# Mutational analysis of a nanobody against an Acaryochloris DUF4259 domain-containing protein

The target was a DUF4259 domain-containing protein from Acaryochloris, represented by this sequence: MGAWGYGNFENDDAMDWVADLEGYSDDGMIIDTLNTIIDQADDYPEAPECSGAVVAAEAVAALLGEPHEDCPDEIDAWVEERTSPSATLVAKARQAVEVIMSNSELKDLWQESEDFEAWQSSLEDLLTRLPY

The starting nanobody, numbered sequentially along its chain, was: QVQLQESGGGLVQAGGSLRLSCAASGTIFKYNPVGWYRQAPGKEREFVATITIIDRTAYADSVKGRFTISRDNAKNTVYLQMNSLKPEDTAVYYCAVLIVGRDADEPIYLYWGQGTQVTVSS

Predicted starting complex, target first:
């Protein structure tokens, strides 16, 4: 399970999630991914699920017209044929990202590295693109 | 069902301080953003302060530097420390929690406490 940077798309789990999104015609994969984190909030969400949920939240930001500059072309293409996300989906994306930042295996792994603040900043940037 | 209980209101002289508490059951404040709002007689309810799951805070301009929102997850309680109180702060203060529905077609639910009166005399 590899990561080559602290950016939200710079790991194998993120790119696997992106590849799977291409098979979906609606936001079902996005909401299921976010709900997995929320359902596991007391159970220490594991790093692969967290990495996928961060990308799911990036897809929501892209649906709002606020994609990350490094957003994969696959997400941009998927978003282009769809309408704006519901307020509930946006709020759920924020909730999942905040759970990950407060209590998760992904947080704890990055906290052990010299890149922890950079990782936090990437998620903080994402949160600025997911308004309440 | 979500039940929120505010406390700590009362009568205080201008320049004084009060600390409001909002208690809830369970772990609701651990996983959901919480806010304080207030409503003076004849006015609309207005935003005062909010705190996120990651302890990020925001304040209305009228209270910045005087009020501090905080959370104690072990007690499932959110606080509003109010310093340098002015007569203009007189209002009923409400805590509220935002609960996100599970499905995309469900609403976002906003649950309110009963409110606590703060009266600042000149």

All structures and binding effects described here were predicted computationally, and none was measured.

## CDR2 and CDR3 against the target helices

The first variant carried Ile54→Val in CDR2. In the starting design, which served as the reference, Ile54 lay against target Glu98 and Met101. Predicted affinity decreased. Valine retained both partners, while the neighboring Ile53 shifted from target Gln95 to Val99. Removing a methyl group may therefore have altered how the loop sat on the helical surface.

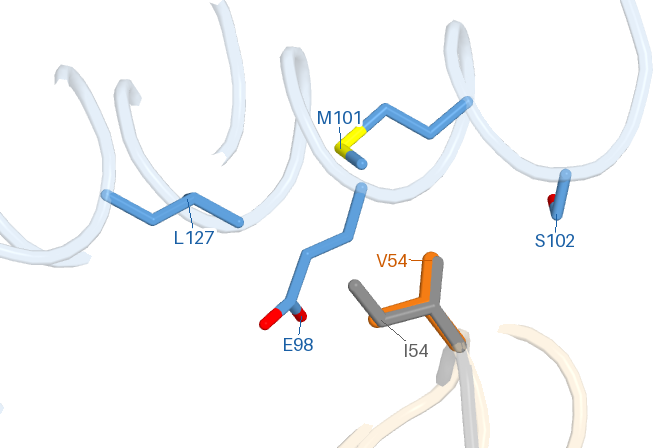
Ile54→Val, with the old side chain in gray, the new one in orange, and target Glu98, Met101, Ser102 and Leu127 in blue. The close-ups each come from a single predicted structure, whose polar contacts are dashed; some don't hold up in repeat predictions, and the text doesn't count them.

Ile53→Thr changed the adjacent binder residue, which had rested on target Gln95 and Glu98. The mutation was computed to be highly unfavorable. Threonine formed a hydrogen bond to Glu98 but lost the packing. Although both target residues have polar ends, their methylene groups offer a nonpolar surface, and covering it was probably worth more than the new hydrogen bond.

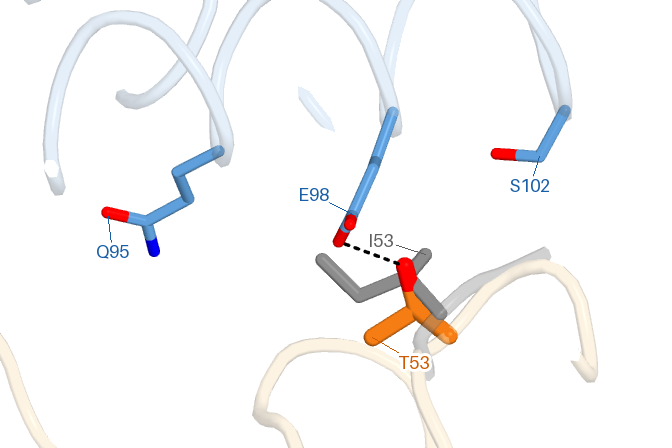
Ile53→Thr beside target Gln95, Glu98 and Ser102.

In CDR3, Val100→Leu lengthened a side chain that sat against target Thr88, Ala91 and Lys92. Predicted binding was weaker. Leucine reached Gln95 in place of Thr88, while binder Ile53 lost its contact with target Gln95 and binder Ile108 no longer met target Ala91. In this setting, the larger residue appeared to disturb the packing around it.

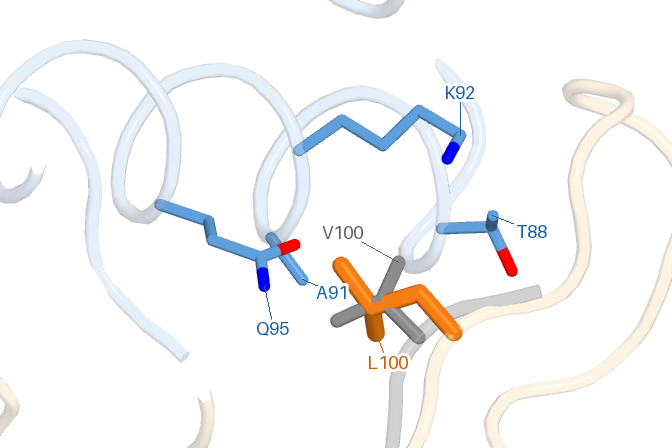
Val100→Leu among target Thr88, Ala91, Lys92 and Gln95.

## Polar contacts in CDR3 and CDR1, and neighboring packing

Arg102→Tyr + Ala104→Tyr placed aromatic rings in CDR3. Arg102 had formed a salt bridge with target Asp39 and engaged Asn35 through packing and a backbone hydrogen bond; Ala104 had a backbone hydrogen bond to target Ser86. The pair was predicted to impair binding severely. Tyr102 lay against Asn35 and Asp39 and hydrogen-bonded to the latter, while Tyr104 met target Ile31. These contacts apparently did not replace the lost salt bridge and backbone bonds, although the mutations' separate effects were unresolved.

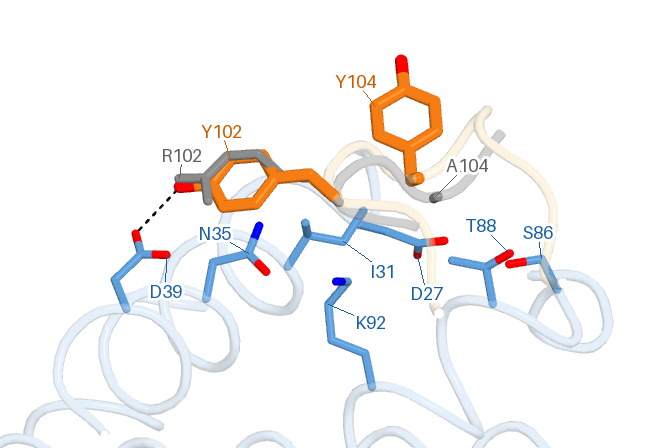
Arg102→Tyr + Ala104→Tyr, with target residues including Ile31, Asn35, Asp39 and Ser86.

The next variant was Tyr31→Gly + Ile53→Asp. In CDR1, Tyr31 had covered target loop residues Ala41 and Asp42, with a hydrogen bond to Asp42 and a backbone hydrogen bond to Gln95; Ile53 had contacted target Gln95 and Glu98. Predicted affinity decreased sharply. Gly31 only grazed Gln95, and Asp53 had no stable partner. Binder Arg56 also lost its salt bridge to target Glu124, and binder Ile108 its contact with Ala91. Removal of the ring and placement of a carboxylate near target Glu98 could both have contributed.

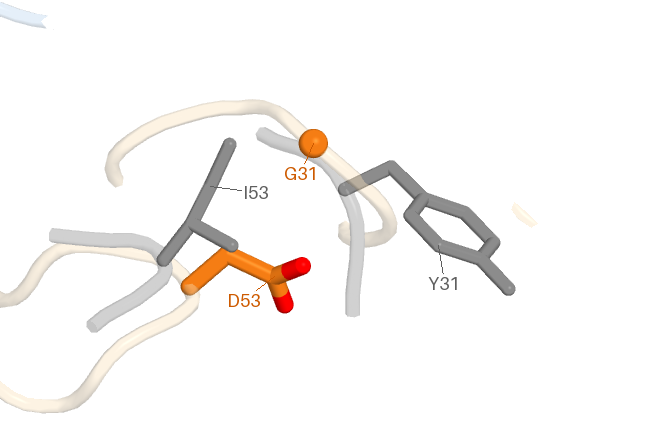
Tyr31→Gly + Ile53→Asp, with the old binder superimposed on the new pose and no target residue near enough to draw.

Arg102→Lys + Ala104→Asp altered the binder positions that engaged target Asn35, Asp39 and Ser86. This combination was predicted to be very damaging. Lys102 made only glancing contact with Asn35 and Asp39, Asp104 met target Ile31 without the bond to Ser86, and binder Val100 came away from target Thr88. A positive charge alone seemed insufficient at position 102, perhaps because lysine lacks the reach and hydrogen-bonding geometry of arginine.

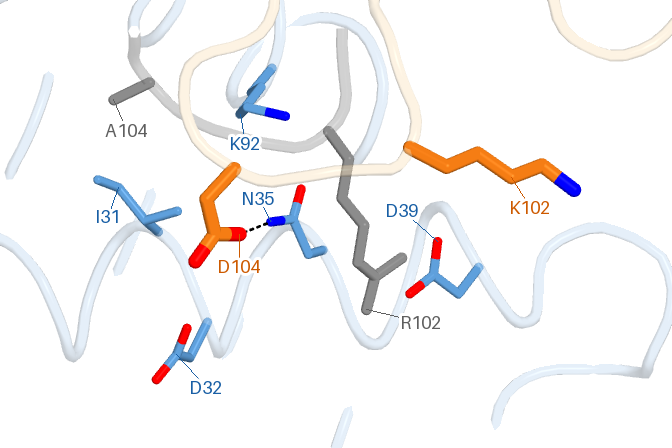
Arg102→Lys + Ala104→Asp near target Ile31, Asn35, Asp39 and Lys92, with the old binder overlaid on the new pose.

Ala104→Asp was then examined alone, at the position whose only contact had been the backbone bond to target Ser86. It was predicted to be tolerated, with essentially no change, and was not carried forward. Aspartate kept that bond and touched target Ile31, but lay near the like charge of target Asp27. Binder Val100 and Ile108 lost contact with Thr88 and Ala87, respectively. The neutral result implicated Arg102→Lys, alone or in combination, in the preceding loss.

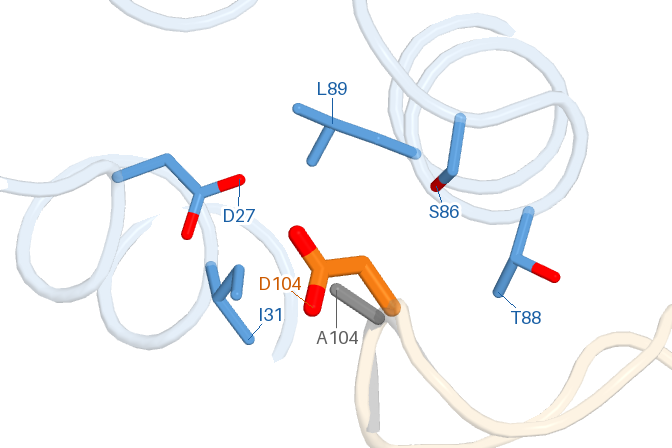
Ala104→Asp with target Asp27, Ile31, Ser86, Thr88 and Leu89.

## CDR3 around target Thr88 and the salt bridge to Glu124

Leu98→Val + Val100→Leu combined a mutation at binder Leu98, which had no persistent target contact, with the earlier replacement of the valine facing target Thr88, Ala91 and Lys92. Predicted binding was about unchanged, and the reference was retained. Val98 also lacked a steady partner, while Leu100 again reached Gln95 and binder Ile108 again lost Ala91. Since Val100→Leu alone had been unfavorable, Val98 appeared to compensate indirectly. Binder Ile53 kept its contact with Gln95 this time, which may have been part of the difference.

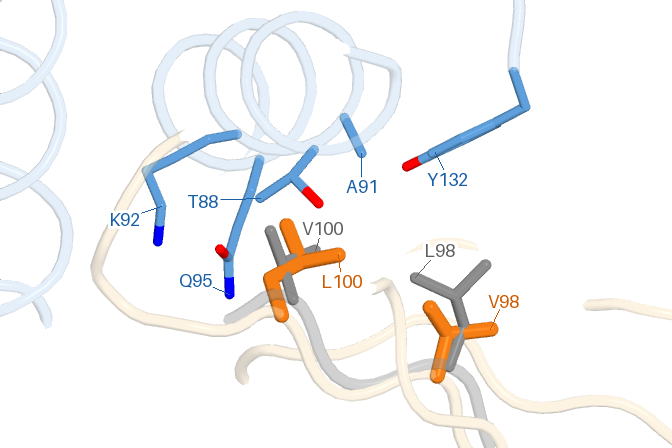
Leu98→Val + Val100→Leu with target Thr88, Ala91, Lys92, Gln95 and Tyr132.

Arg56→Tyr + Val100→Glu replaced the CDR2 arginine that packed and formed a salt bridge with target Glu124, together with the valine on target Thr88, Ala91 and Lys92. The variant was computed to be strongly unfavorable. No reliable binding orientation emerged, so new contacts could not be assigned. Loss of the charge pair and introduction of a carboxylate at a packing position were both plausible causes.

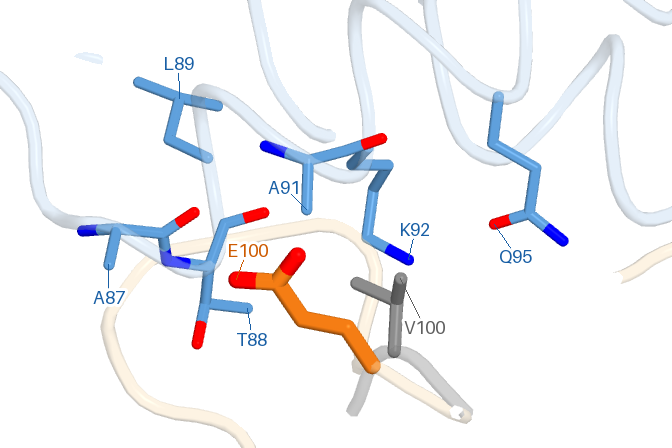
Val100→Glu, with the variant overlaid on the reference pose, near target Thr88, Ala91, Lys92 and Gln95.

In Arg56→Asn + Ile108→His, the partner of target Glu124 was changed along with the CDR3 isoleucine that spanned target Ala87, Thr88 and Ala91. The mutations were predicted to impair binding. Asn56 made no lasting contact. His108 packed only against Ala87, though it formed a backbone hydrogen bond to Thr88, and binder Val100 lost its own contact with Thr88. The missing salt bridge, the reduced nonpolar packing or both may have been responsible.

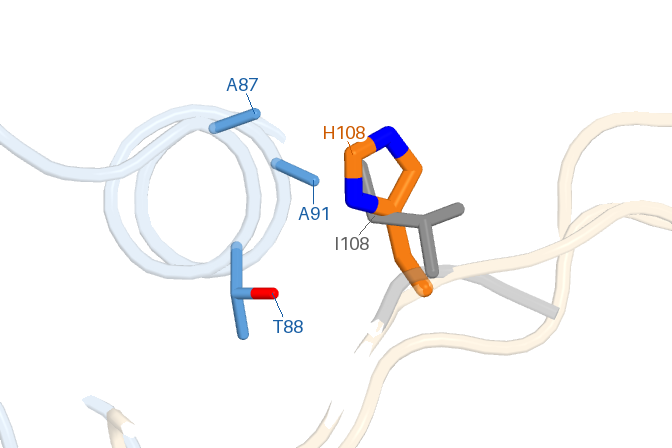
Ile108→His beside target Ala87, Thr88 and Ala91.

Ala104→Gln put a neutral amide at the binder position that bonded through the backbone to target Ser86. Predicted affinity stayed much the same, and the mutation was not adopted. Glutamine preserved that bond, hydrogen-bonded to target Asp27 and leaned on Ile31, while binder Arg102 gained a backbone hydrogen bond to target Lys92. The cost of ordering and desolvating a flexible side chain may have canceled these gains.

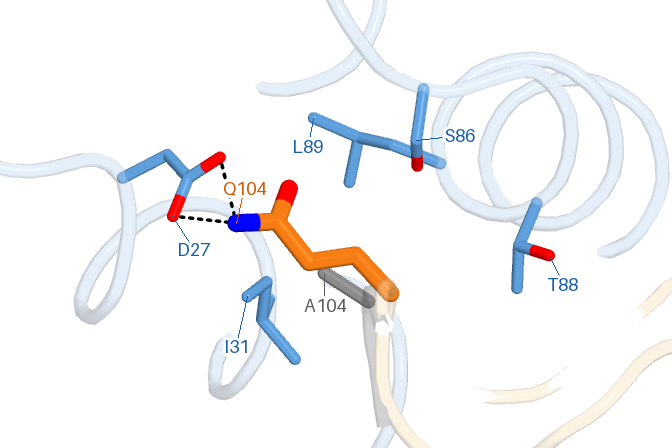
Ala104→Gln with target Asp27, Ile31, Ser86, Thr88 and Leu89.

## CDR1 at the target's Asp42 loop, with CDR2 and CDR3 positions

Tyr31→Glu + Ile54→Tyr changed the binder residue that contacted target Ala41, Asp42 and Gln95, and the one lying on target Glu98 and Met101. Predicted binding was far weaker. The complex could not be modeled with confidence, leaving the explanation tentative. Glutamate might have been repelled by Asp42, and tyrosine might have been too bulky for the space that isoleucine had filled.

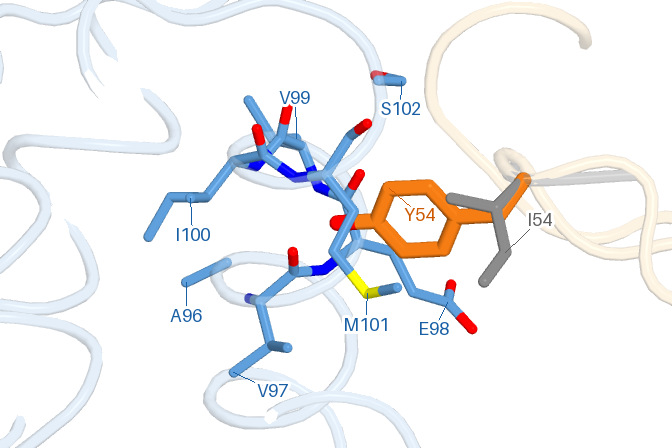
Ile54→Tyr, with the variant superimposed on the reference pose, alongside target Ala96 through Ser102.

Lys30→Gln + Glu106→Asn neutralized two binder charges. Lys30 had formed a salt bridge with target Asp42, and Glu106 a backbone hydrogen bond with target Thr88. A large decrease in predicted affinity followed. Gln30 merely brushed Asp42, whereas Asn106 kept the backbone bond. Reduced engagement of Asp42 was the visible change, but it did not establish the cause, since position 106 could also have affected loop conformation or electrostatics.

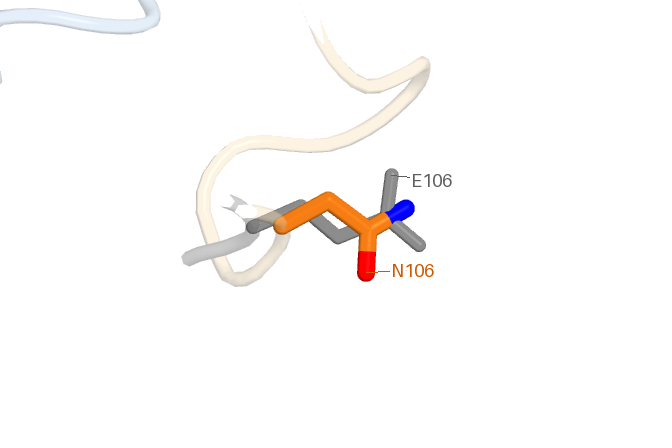
Glu106→Asn, with no target residue close enough to be shown.

Ile53→Val + Pro107→Val shortened the binder side chain on target Gln95 and Glu98 and replaced a CDR3 proline that scarcely reached target Thr88. Together they were predicted to be highly damaging. The binder's placement was too uncertain for contacts to be read. Valine may have covered too little surface at position 53, and removing proline may have loosened CDR3, but neither effect was isolated.

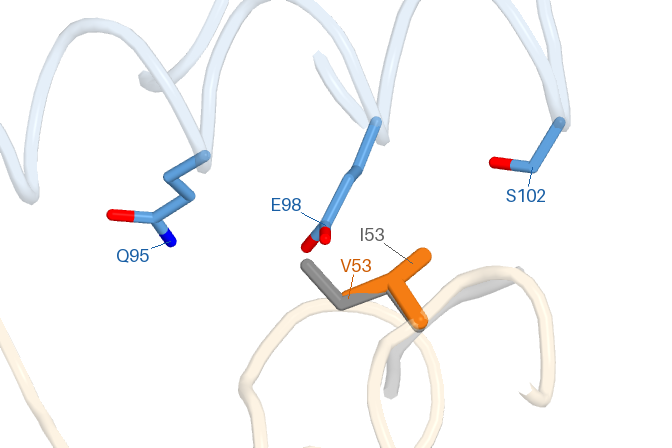
Ile53→Val with target Gln95, Glu98 and Ser102.

Tyr31→Trp enlarged the binder's aromatic residue that lay over target Ala41 and Asp42 and hydrogen-bonded to Asp42 and, through the backbone, Gln95. Predicted affinity increased, and this variant became the reference. Tryptophan preserved those interactions and extended to target Val99 and Asn103. Elsewhere, binder Ala104 gained contact with target Ile31, and binder Val100 lost Thr88. The indole probably helped by spanning more of the surface between loop and helix while still offering a hydrogen-bond donor.

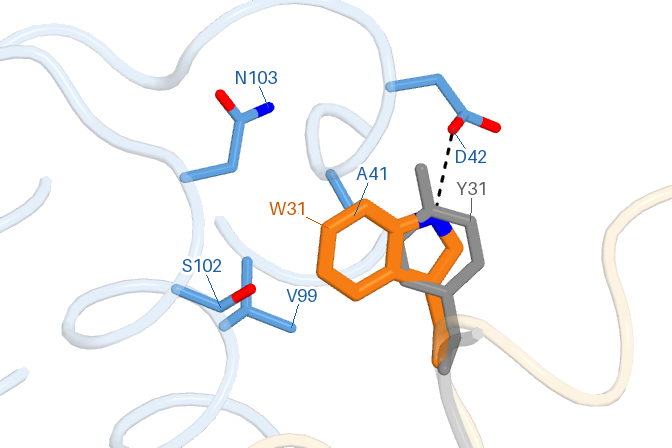
Tyr31→Trp among target Ala41, Asp42, Val99, Ser102 and Asn103.

Phe29→Leu + Leu98→Glu was introduced into the Trp31 reference, at CDR1 and CDR3 positions that had no stable contact with the target. The pair was predicted to be advantageous and was carried forward. Neither new residue engaged the target steadily. Binder Thr27 now rested on target Asp42 and binder Val100 regained Thr88, while the salt bridge from binder Lys30 to Asp42 disappeared. An indirect adjustment of the loops was plausible, but the contacts did not clearly explain the gain or assign it to either mutation.

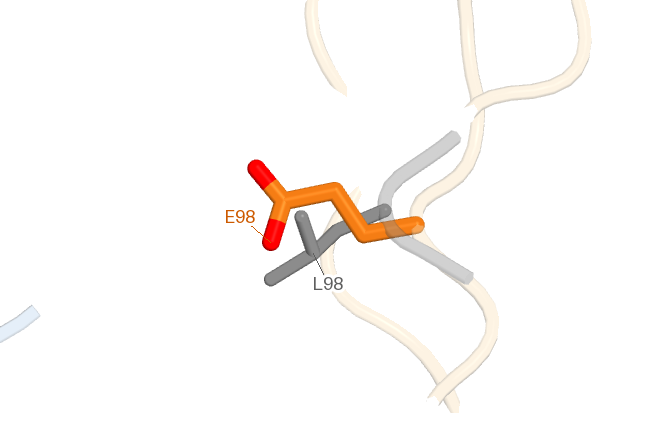
Binder mutation Leu98→Glu, with no target residue within drawing distance.

## The interface as a whole

The best design combined Phe29→Leu + Tyr31→Trp + Leu98→Glu. Its predicted binding was far stronger than that of the starting nanobody, and its interface was modeled with confidence.

Its sequence was: QVQLQESGGGLVQAGGSLRLSCAASGTILKWNPVGWYRQAPGKEREFVATITIIDRTAYADSVKGRFTISRDNAKNTVYLQMNSLKPEDTAVYYCAVEIVGRDADEPIYLYWGQGTQVTVSS

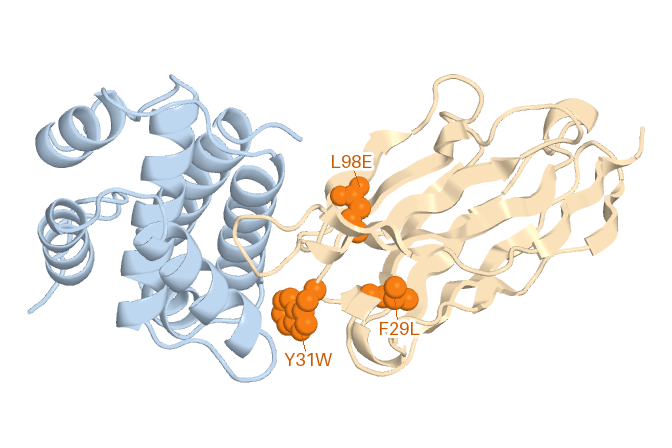
The final complex, with the target in pale blue, the binder in pale orange, and the side chains from Phe29→Leu + Tyr31→Trp + Leu98→Glu as orange spheres.

In CDR1, the predictions favored a large aromatic hydrogen-bond donor at position 31, where tryptophan finally contacted target Ala41, Asp42, Val99, Ser102 and Asn103. Binder Thr27 and Asn32 supported it with hydrogen bonds to target Asp42 and Gln95, respectively, and the Lys30 salt bridge was dispensable in this setting.

Along the helices, the predictions favored branched aliphatic side chains of the original size: binder Ile53 and Ile54 against target Gln95, Glu98 and Met101, and binder Val100 and Ile108 against target Ala87, Thr88, Ala91 and Lys92. Arginines at binder positions 56 and 102 complemented target Glu124 and Asp39, although their importance was inferred from paired mutations. Backbone hydrogen bonds from binder Gly101, Arg102 and Glu106 also anchored CDR3. Position 104 accepted aspartate or glutamine without benefit, whereas the noncontacting positions 29 and 98 together offered room for improvement.

The predictions argued against shortening the CDR2 isoleucines, making position 53 polar or enlarging Val100 on its own. Less directly, they also disfavored replacing either arginine or placing acidic side chains at binder positions 31, 53 and 100.